The target is an acyl carrier protein from Cystobacterineae.

Target sequence: MNRDALKKTVLDALSTVAPELAPSTLRPDEPLREQLDIDSFDFLQCIVEVDRVLGVSIPEEDYGRLATLDGFVDYLARRLAAPGTQSSLPTQESGR

Starting binder sequence: GKSEYDEIREIVQRLIDRHPEVAEELRAAFEYGVARAQGLPPPSPEARRALDAIVWSRVDGNQ

Here is the predicted structure of the unmutated complex.
Amino acid sequence: MNRDALKKTVLDALSTVAPELAPSTLRPDEPLREQLDIDSFDFLQCIVEVDRVLGVSIPEEDYGRLATLDGFVDYLARRLAAPGTQSSLPTQESGR
Amino acid sequence: GKSEYDEIREIVQRLIDRHPEVAEELRAAFEYGVARAQGLPPPSPEARRALDAIVWSRVDGNQ
């Protein structure tokens, strides 16, 4: 999946918790929580939505990589491209 | 799973397991978030403090 599609997925998840989001005004290298009116529960809802859409479970130890839009997209790109994350689990979770 | 909040509840439970000294505060923060998301009056703004502190410190990297 290309970066533009990942970016759109993240922006769509953010829009569910911050419906006044104007994607063109979001600075991708600045902290999301400083640009959006979201609390910690909203952030967790976004994490869950991304997991539902992409099948990427993000552990809390990785949340520091998700502070900016760029970081979020980069993290997802690495998770989806990492062969050890999916190919090392033959007992595949559902979703297929 | 019949609730969209079940996955968030599991995340909060893992935080409780790692921070048992604030377990009741984390449960209260979960209930605050559910109430706010459903448009219900939340019980207290202080209820969200433990979740905010843990989640935002992970996001900010100020651990």

Every structure and binding outcome described here is computed rather than measured.

## Mutant 1: position 34

The binder changes from V to Y at position 34, in helix 2, where valine rests against target F41. Predicted binding is sharply reduced, and the starting design remains the current lead. No reliable bound arrangement emerges, perhaps because tyrosine is too large for the space beside F41.

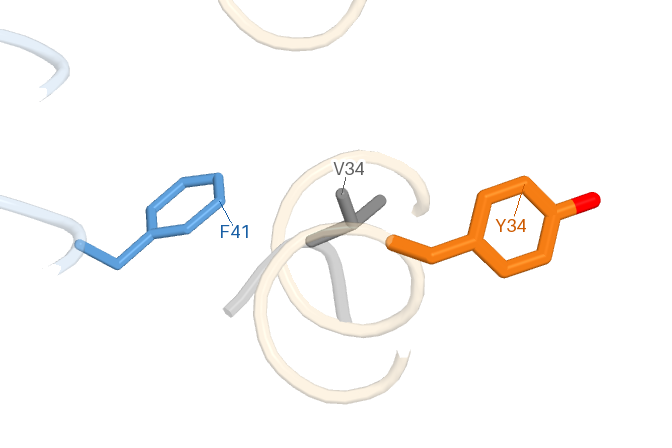
V to Y at position 34 near target F41, overlaid on the earlier pose, with the old side chain gray, the new one orange and target residues blue. Throughout, dashed lines are the polar contacts of just the one model drawn; the text goes by what most predictions agree on, which may be fewer bonds.

## Mutant 2: position 58

In binder helix 3, R to L at position 58 replaces an arginine that lies against target Y63 and shares a backbone hydrogen bond with G64. The calculation strongly favors this mutant, which becomes the current lead. Leucine keeps both interactions, while binder E4 gains contact with target V48 and binder R14 pairs with target E60. A compact, nonpolar side chain probably suits the tyrosine ring better.

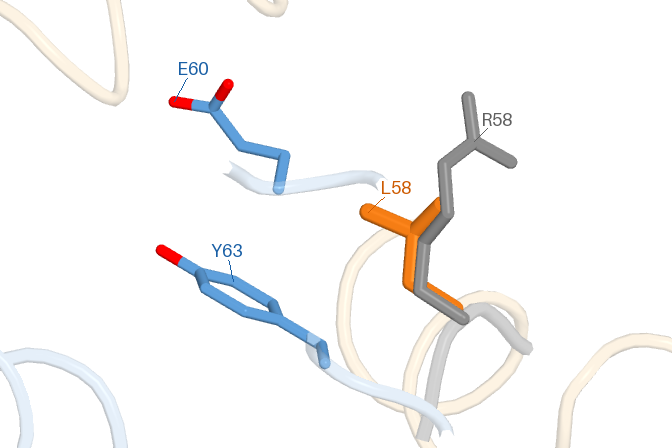
R to L at position 58, with target E60 and Y63.

## Mutant 3: position 52

The change D to L at position 52 removes a helix 3 aspartate that hydrogen-bonds with the side chain and backbone of target S40. It is expected to hurt badly and is dropped. The model cannot place the binder with confidence, plausibly because leucine's side chain offers no hydrogen bonds.

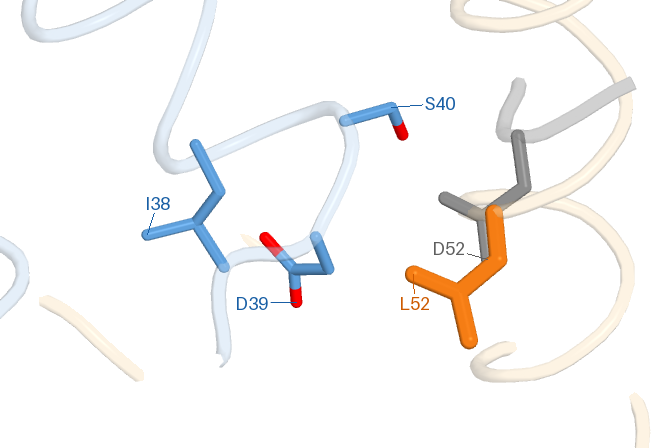
D to L at position 52, overlaid on the earlier pose, with target I38, D39 and S40.

## Mutant 4: positions 15 and 51

This mutant combines L to Q at position 15 and L to I at position 51. Binder L15, in helix 1, grazes target E60, and L51, in helix 3, sits against target S40 and L44. The pair underperforms severely in silico and is discarded. Its placement on the target is uncertain; added polarity at 15 or altered branching at 51 could be responsible.

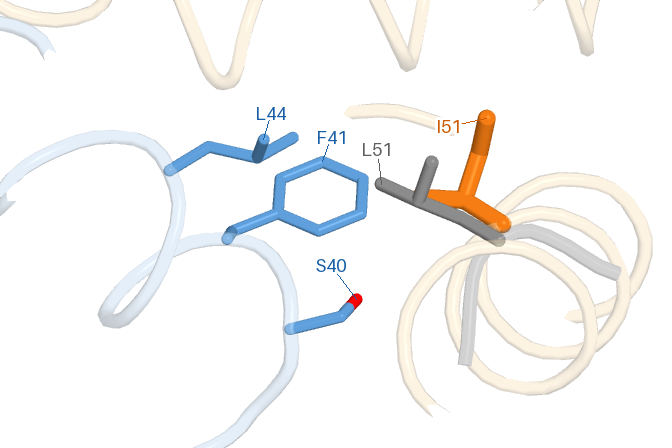
L to I at position 51, with target S40, F41 and L44.

## Mutant 5: positions 4 and 5

Binder helix 1 receives E to V at position 4 and Y to F at position 5. The glutamate hydrogen-bonds to target Q45 and touches V48; the tyrosine contacts target F41. Predicted binding is improved, making this the current lead. Valine lies against target V48 and R52, and phenylalanine stays on F41, although the Q45 hydrogen bond and binder R36's salt bridge to target D42 disappear. Less polar side chains may suit this largely hydrophobic patch, but neither change can be credited alone.

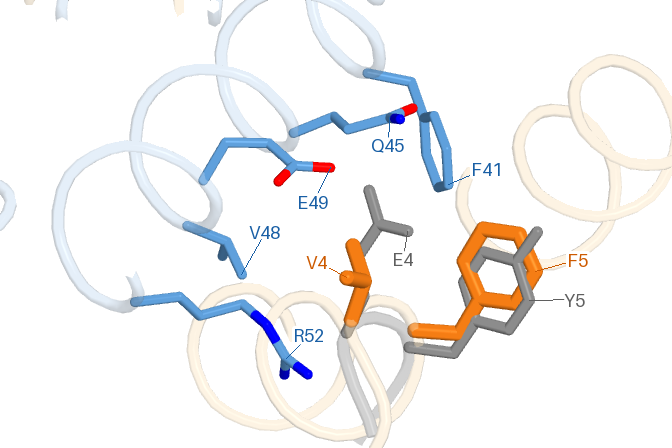
E to V at position 4 and Y to F at position 5, with target F41, Q45, V48, E49 and R52.

## Mutant 6: position 37

With A to K at position 37, the binder replaces a helix 2 alanine that only brushes target F41. Predicted binding is essentially unchanged, and the current lead stands. Lysine leans on F41 and forms a salt bridge with target D42, which may repay little more than the cost of immobilizing a flexible side chain.

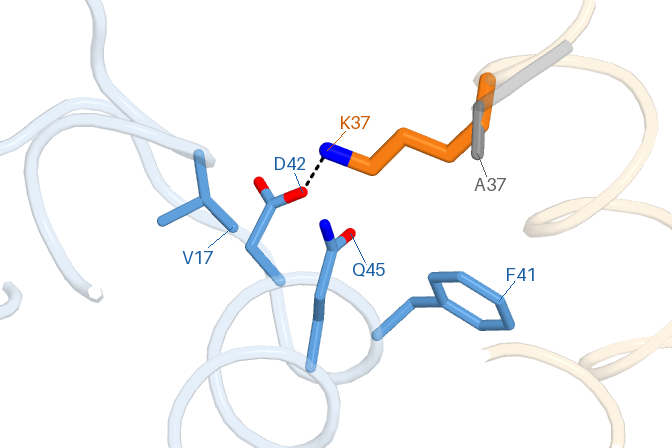
A to K at position 37, with target V17, F41, D42 and Q45.

## Mutant 7: position 29

The change A to G at position 29 affects a helix 2 residue with no lasting target contact. The mutant outperforms the current lead in silico and replaces it. Glycine also stays clear of the target, while binder R48 loses a salt bridge to target D39 and binder L51 eases away from target L44. These contacts do not explain the gain.

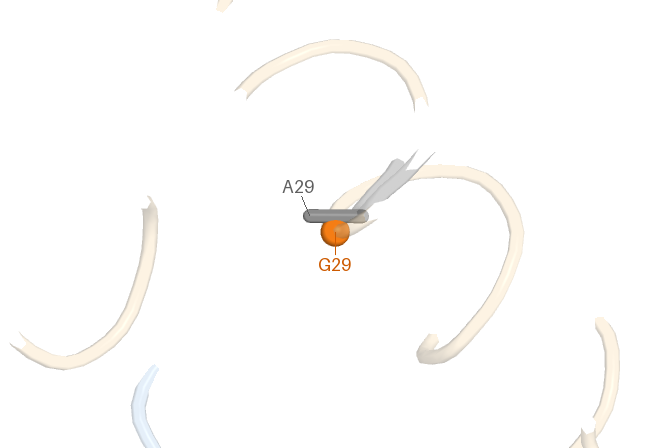
A to G at position 29, with no target residue close enough to draw.

## Mutant 8: positions 13 and 36

Here Q to E at position 13 accompanies R to K at position 36. Binder Q13, in helix 1, has no stable target partner, whereas R36, in helix 2, pairs with target D39. The calculation shows no clear preference, so neither change is kept. Glutamate remains unengaged and lysine bridges to target D39 and D42, suggesting that the retained positive charge serves much the same purpose.

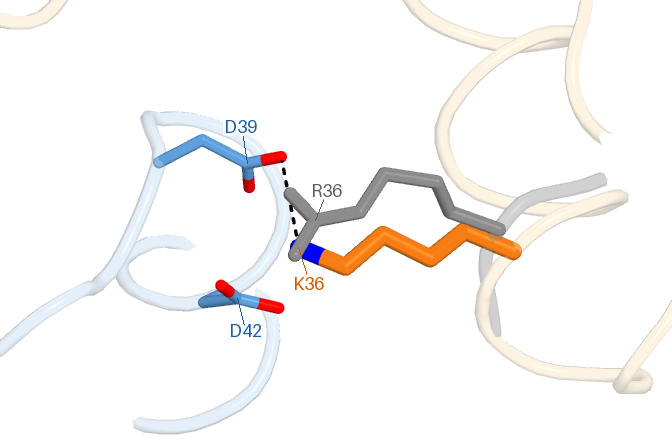
R to K at position 36, with target D39 and D42.

## Mutant 9: positions 11 and 15

Binder helix 1 takes I to E at position 11 and L to A at position 15. The isoleucine contacts target L44 and E60, and the leucine also meets E60. Together the changes are strongly disfavored by the calculation and are abandoned. The new glutamate sits near the like-charged target E60, and alanine loses contact. Binder L58 gains contact with E60, but binder R14 loses its salt bridge there and W56 leaves target I38. Repulsion and lost packing probably both contribute.

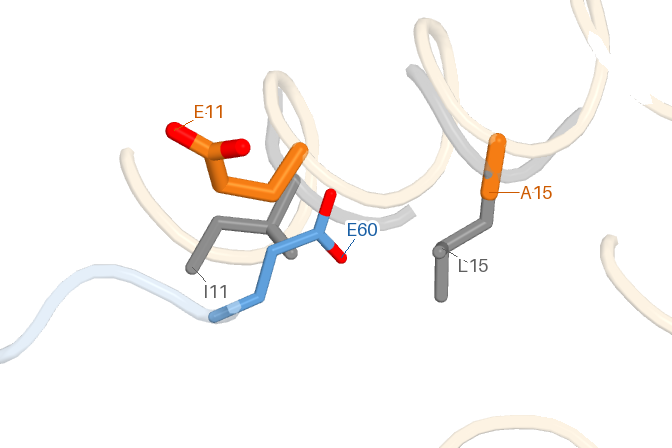
I to E at position 11 and L to A at position 15 near target E60, with the earlier binder overlaid on the new pose.

## Mutant 10: positions 7 and 18

The changes are E to D at position 7 and R to H at position 18, both in helix 1. Binder E7 touches target V48 and pairs with R52, close to the like-charged D51; binder R18 pairs with target E61. The mutant performs about as well in silico as the current lead, which is retained. Aspartate keeps only the V48 contact, and histidine has no steady partner. Both salt bridges may be dispensable, or relief from D51 may offset their loss.

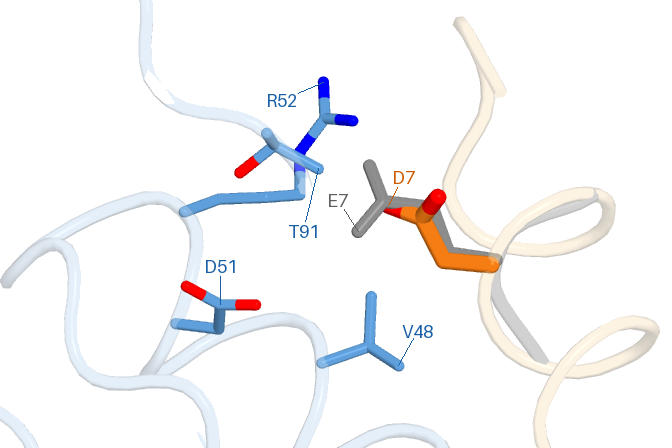
E to D at position 7, with target V48, D51, R52 and T91.

## Mutant 11: positions 14 and 58

R to D at position 14, in helix 1, is paired with L to Q at position 58, in helix 3. The arginine bridges to target E60, while the leucine contacts target Y63 and bonds to G64 through its backbone. Predicted binding is reduced, and both changes are dropped. Glutamine preserves leucine's interactions and adds target E60, but aspartate makes no lasting contact and binder I11 loses E60. Charge reversal near an acidic surface is a plausible cause, as is renewed polarity beside Y63.

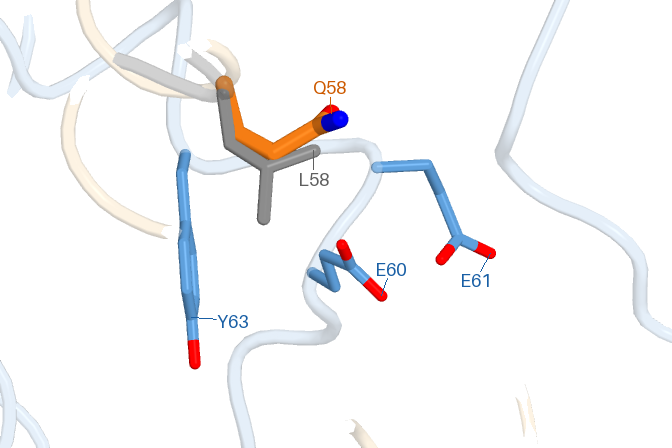
L to Q at position 58, with target E60, E61 and Y63.

## Mutant 12: positions 52 and 60

Binder helix 3 carries D to M at position 52 and D to E at position 60. The first aspartate hydrogen-bonds with target S40, and the second pairs with target R33. This combination is expected to hurt, leaving the current lead in place. Glutamate maintains the R33 salt bridge, but methionine bonds to S40 only through its own backbone. As with leucine at 52, the missing carboxylate is the likelier explanation.

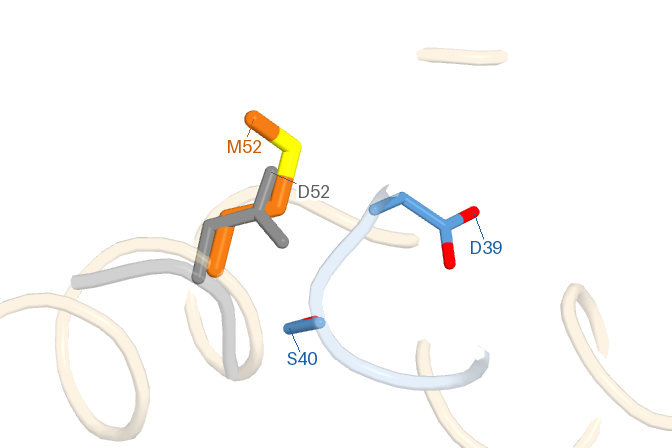
D to M at position 52, with target D39 and S40.

## Mutant 13: positions 30 and 48

This mutant has F to Q at position 30, in helix 2, and R to L at position 48, in helix 3. The phenylalanine rests on target F41, and the arginine skims target D39. It falls far below the current lead in silico and is set aside. Leucine contacts D39, but neither the glutamine nor binder V34 holds onto F41. Uncovering that ring probably costs hydrophobic packing, though removing a positive charge near D39 may also matter.

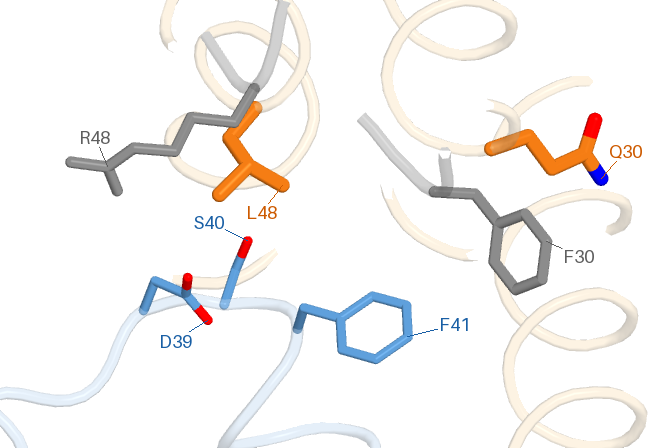
F to Q at position 30 and R to L at position 48, with target D39, S40 and F41.

## Mutant 14: positions 55 and 62

The binder receives V to E at position 55 and N to H at position 62. The helix 3 valine contacts target S40 and L44; the loop asparagine has no consistent partner. Predicted binding is greatly reduced, and neither change is retained. Histidine stays unengaged, while glutamate hydrogen-bonds to S40 but loses L44. Binder D52 loses part of its bonding to S40, and binder L58 its bond to target G64. A charge in this nonpolar spot likely unsettles the helix's fit.

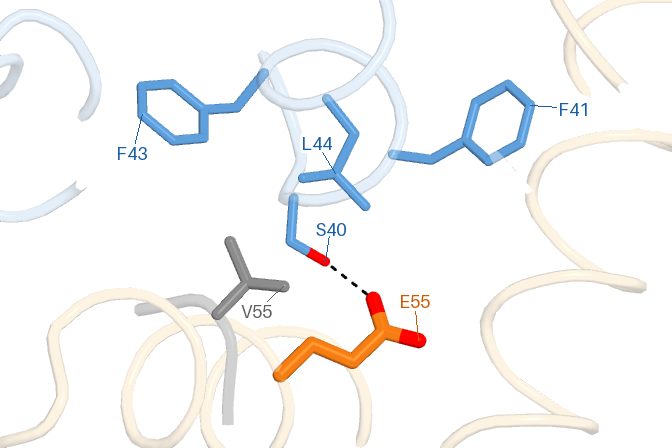
V to E at position 55, with target S40, F41, F43 and L44.

## Mutant 15: positions 32 and 51

Y to H at position 32, in helix 2, joins L to Y at position 51, in helix 3. Binder Y32 lightly touches target D39, and L51 grazes target S40 and L44. The calculation heavily disfavors the pair, so the current lead stays. Histidine loses contact, while the new tyrosine hydrogen-bonds to D39 and presses on S40. Binder D52 loses its backbone bond to S40, V55 leaves target L44, and I11 shifts from target E60 to Y63. Position 51 may be sensitive to shape, although both substitutions there come with another change.

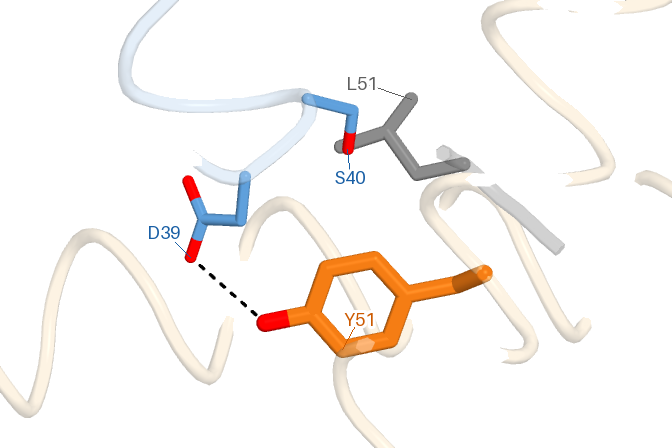
L to Y at position 51 near target D39 and S40, with the earlier binder overlaid on the new pose.

## Mutant 16: position 36

The change R to K at position 36 now appears alone, replacing the helix 2 arginine paired with target D39. It is expected neither to help nor to hurt appreciably and is not adopted. Lysine again reaches target D39 and D42, suggesting that either basic residue serves here.

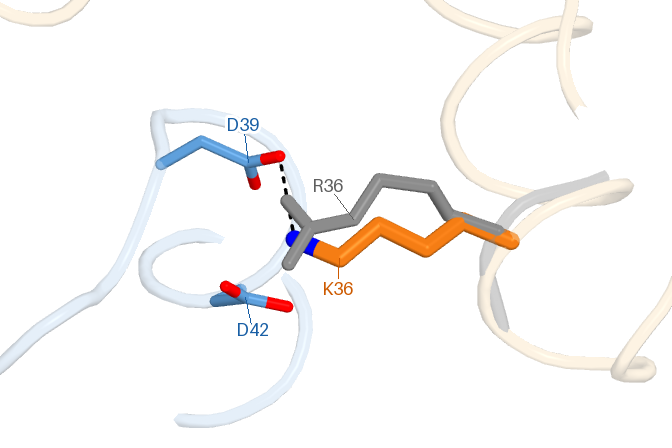
R to K at position 36, with target D39 and D42.

## The resulting design

The best design is mutant 7, which carries V4, F5, G29 and L58. It far outperforms the starting binder in silico, and its interface is predicted with confidence.

Final binder sequence: GKSVFDEIREIVQRLIDRHPEVAEELRAGFEYGVARAQGLPPPSPEARRALDAIVWSLVDGNQ

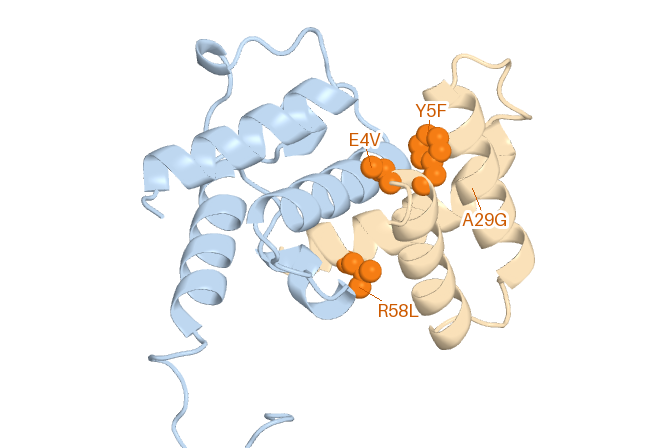
The final complex, with the target pale blue, the binder pale orange and side chains that differ from the start as orange spheres.

The predictions favor a nonpolar surface over target F41, L44 and V48, supplied by binder V4, F5, I8, I11, F30, V34 and V55. They also favor aspartate at binder position 52 for hydrogen bonding to target S40, and leucine at 58 against target Y63. Binder W56 and V59 cover target F43 and nearby residues, though neither is varied. Glycine at 29 is preferred for reasons that remain unclear.

Around this core, the modelled interface matches charges: basic binder residues at 14 and 36 meet target E60 and D39, and an acidic residue at 60 meets target R33. Extra salt bridges to target D42 bring no evident predicted gain. The calculations argue against tyrosine at binder position 34 and nonpolar replacements at 52. Less conclusively, because the changes come in pairs, they discourage acidic residues at 11, 14 or 55, a polar residue at 30, and replacing leucine at 15 or 51.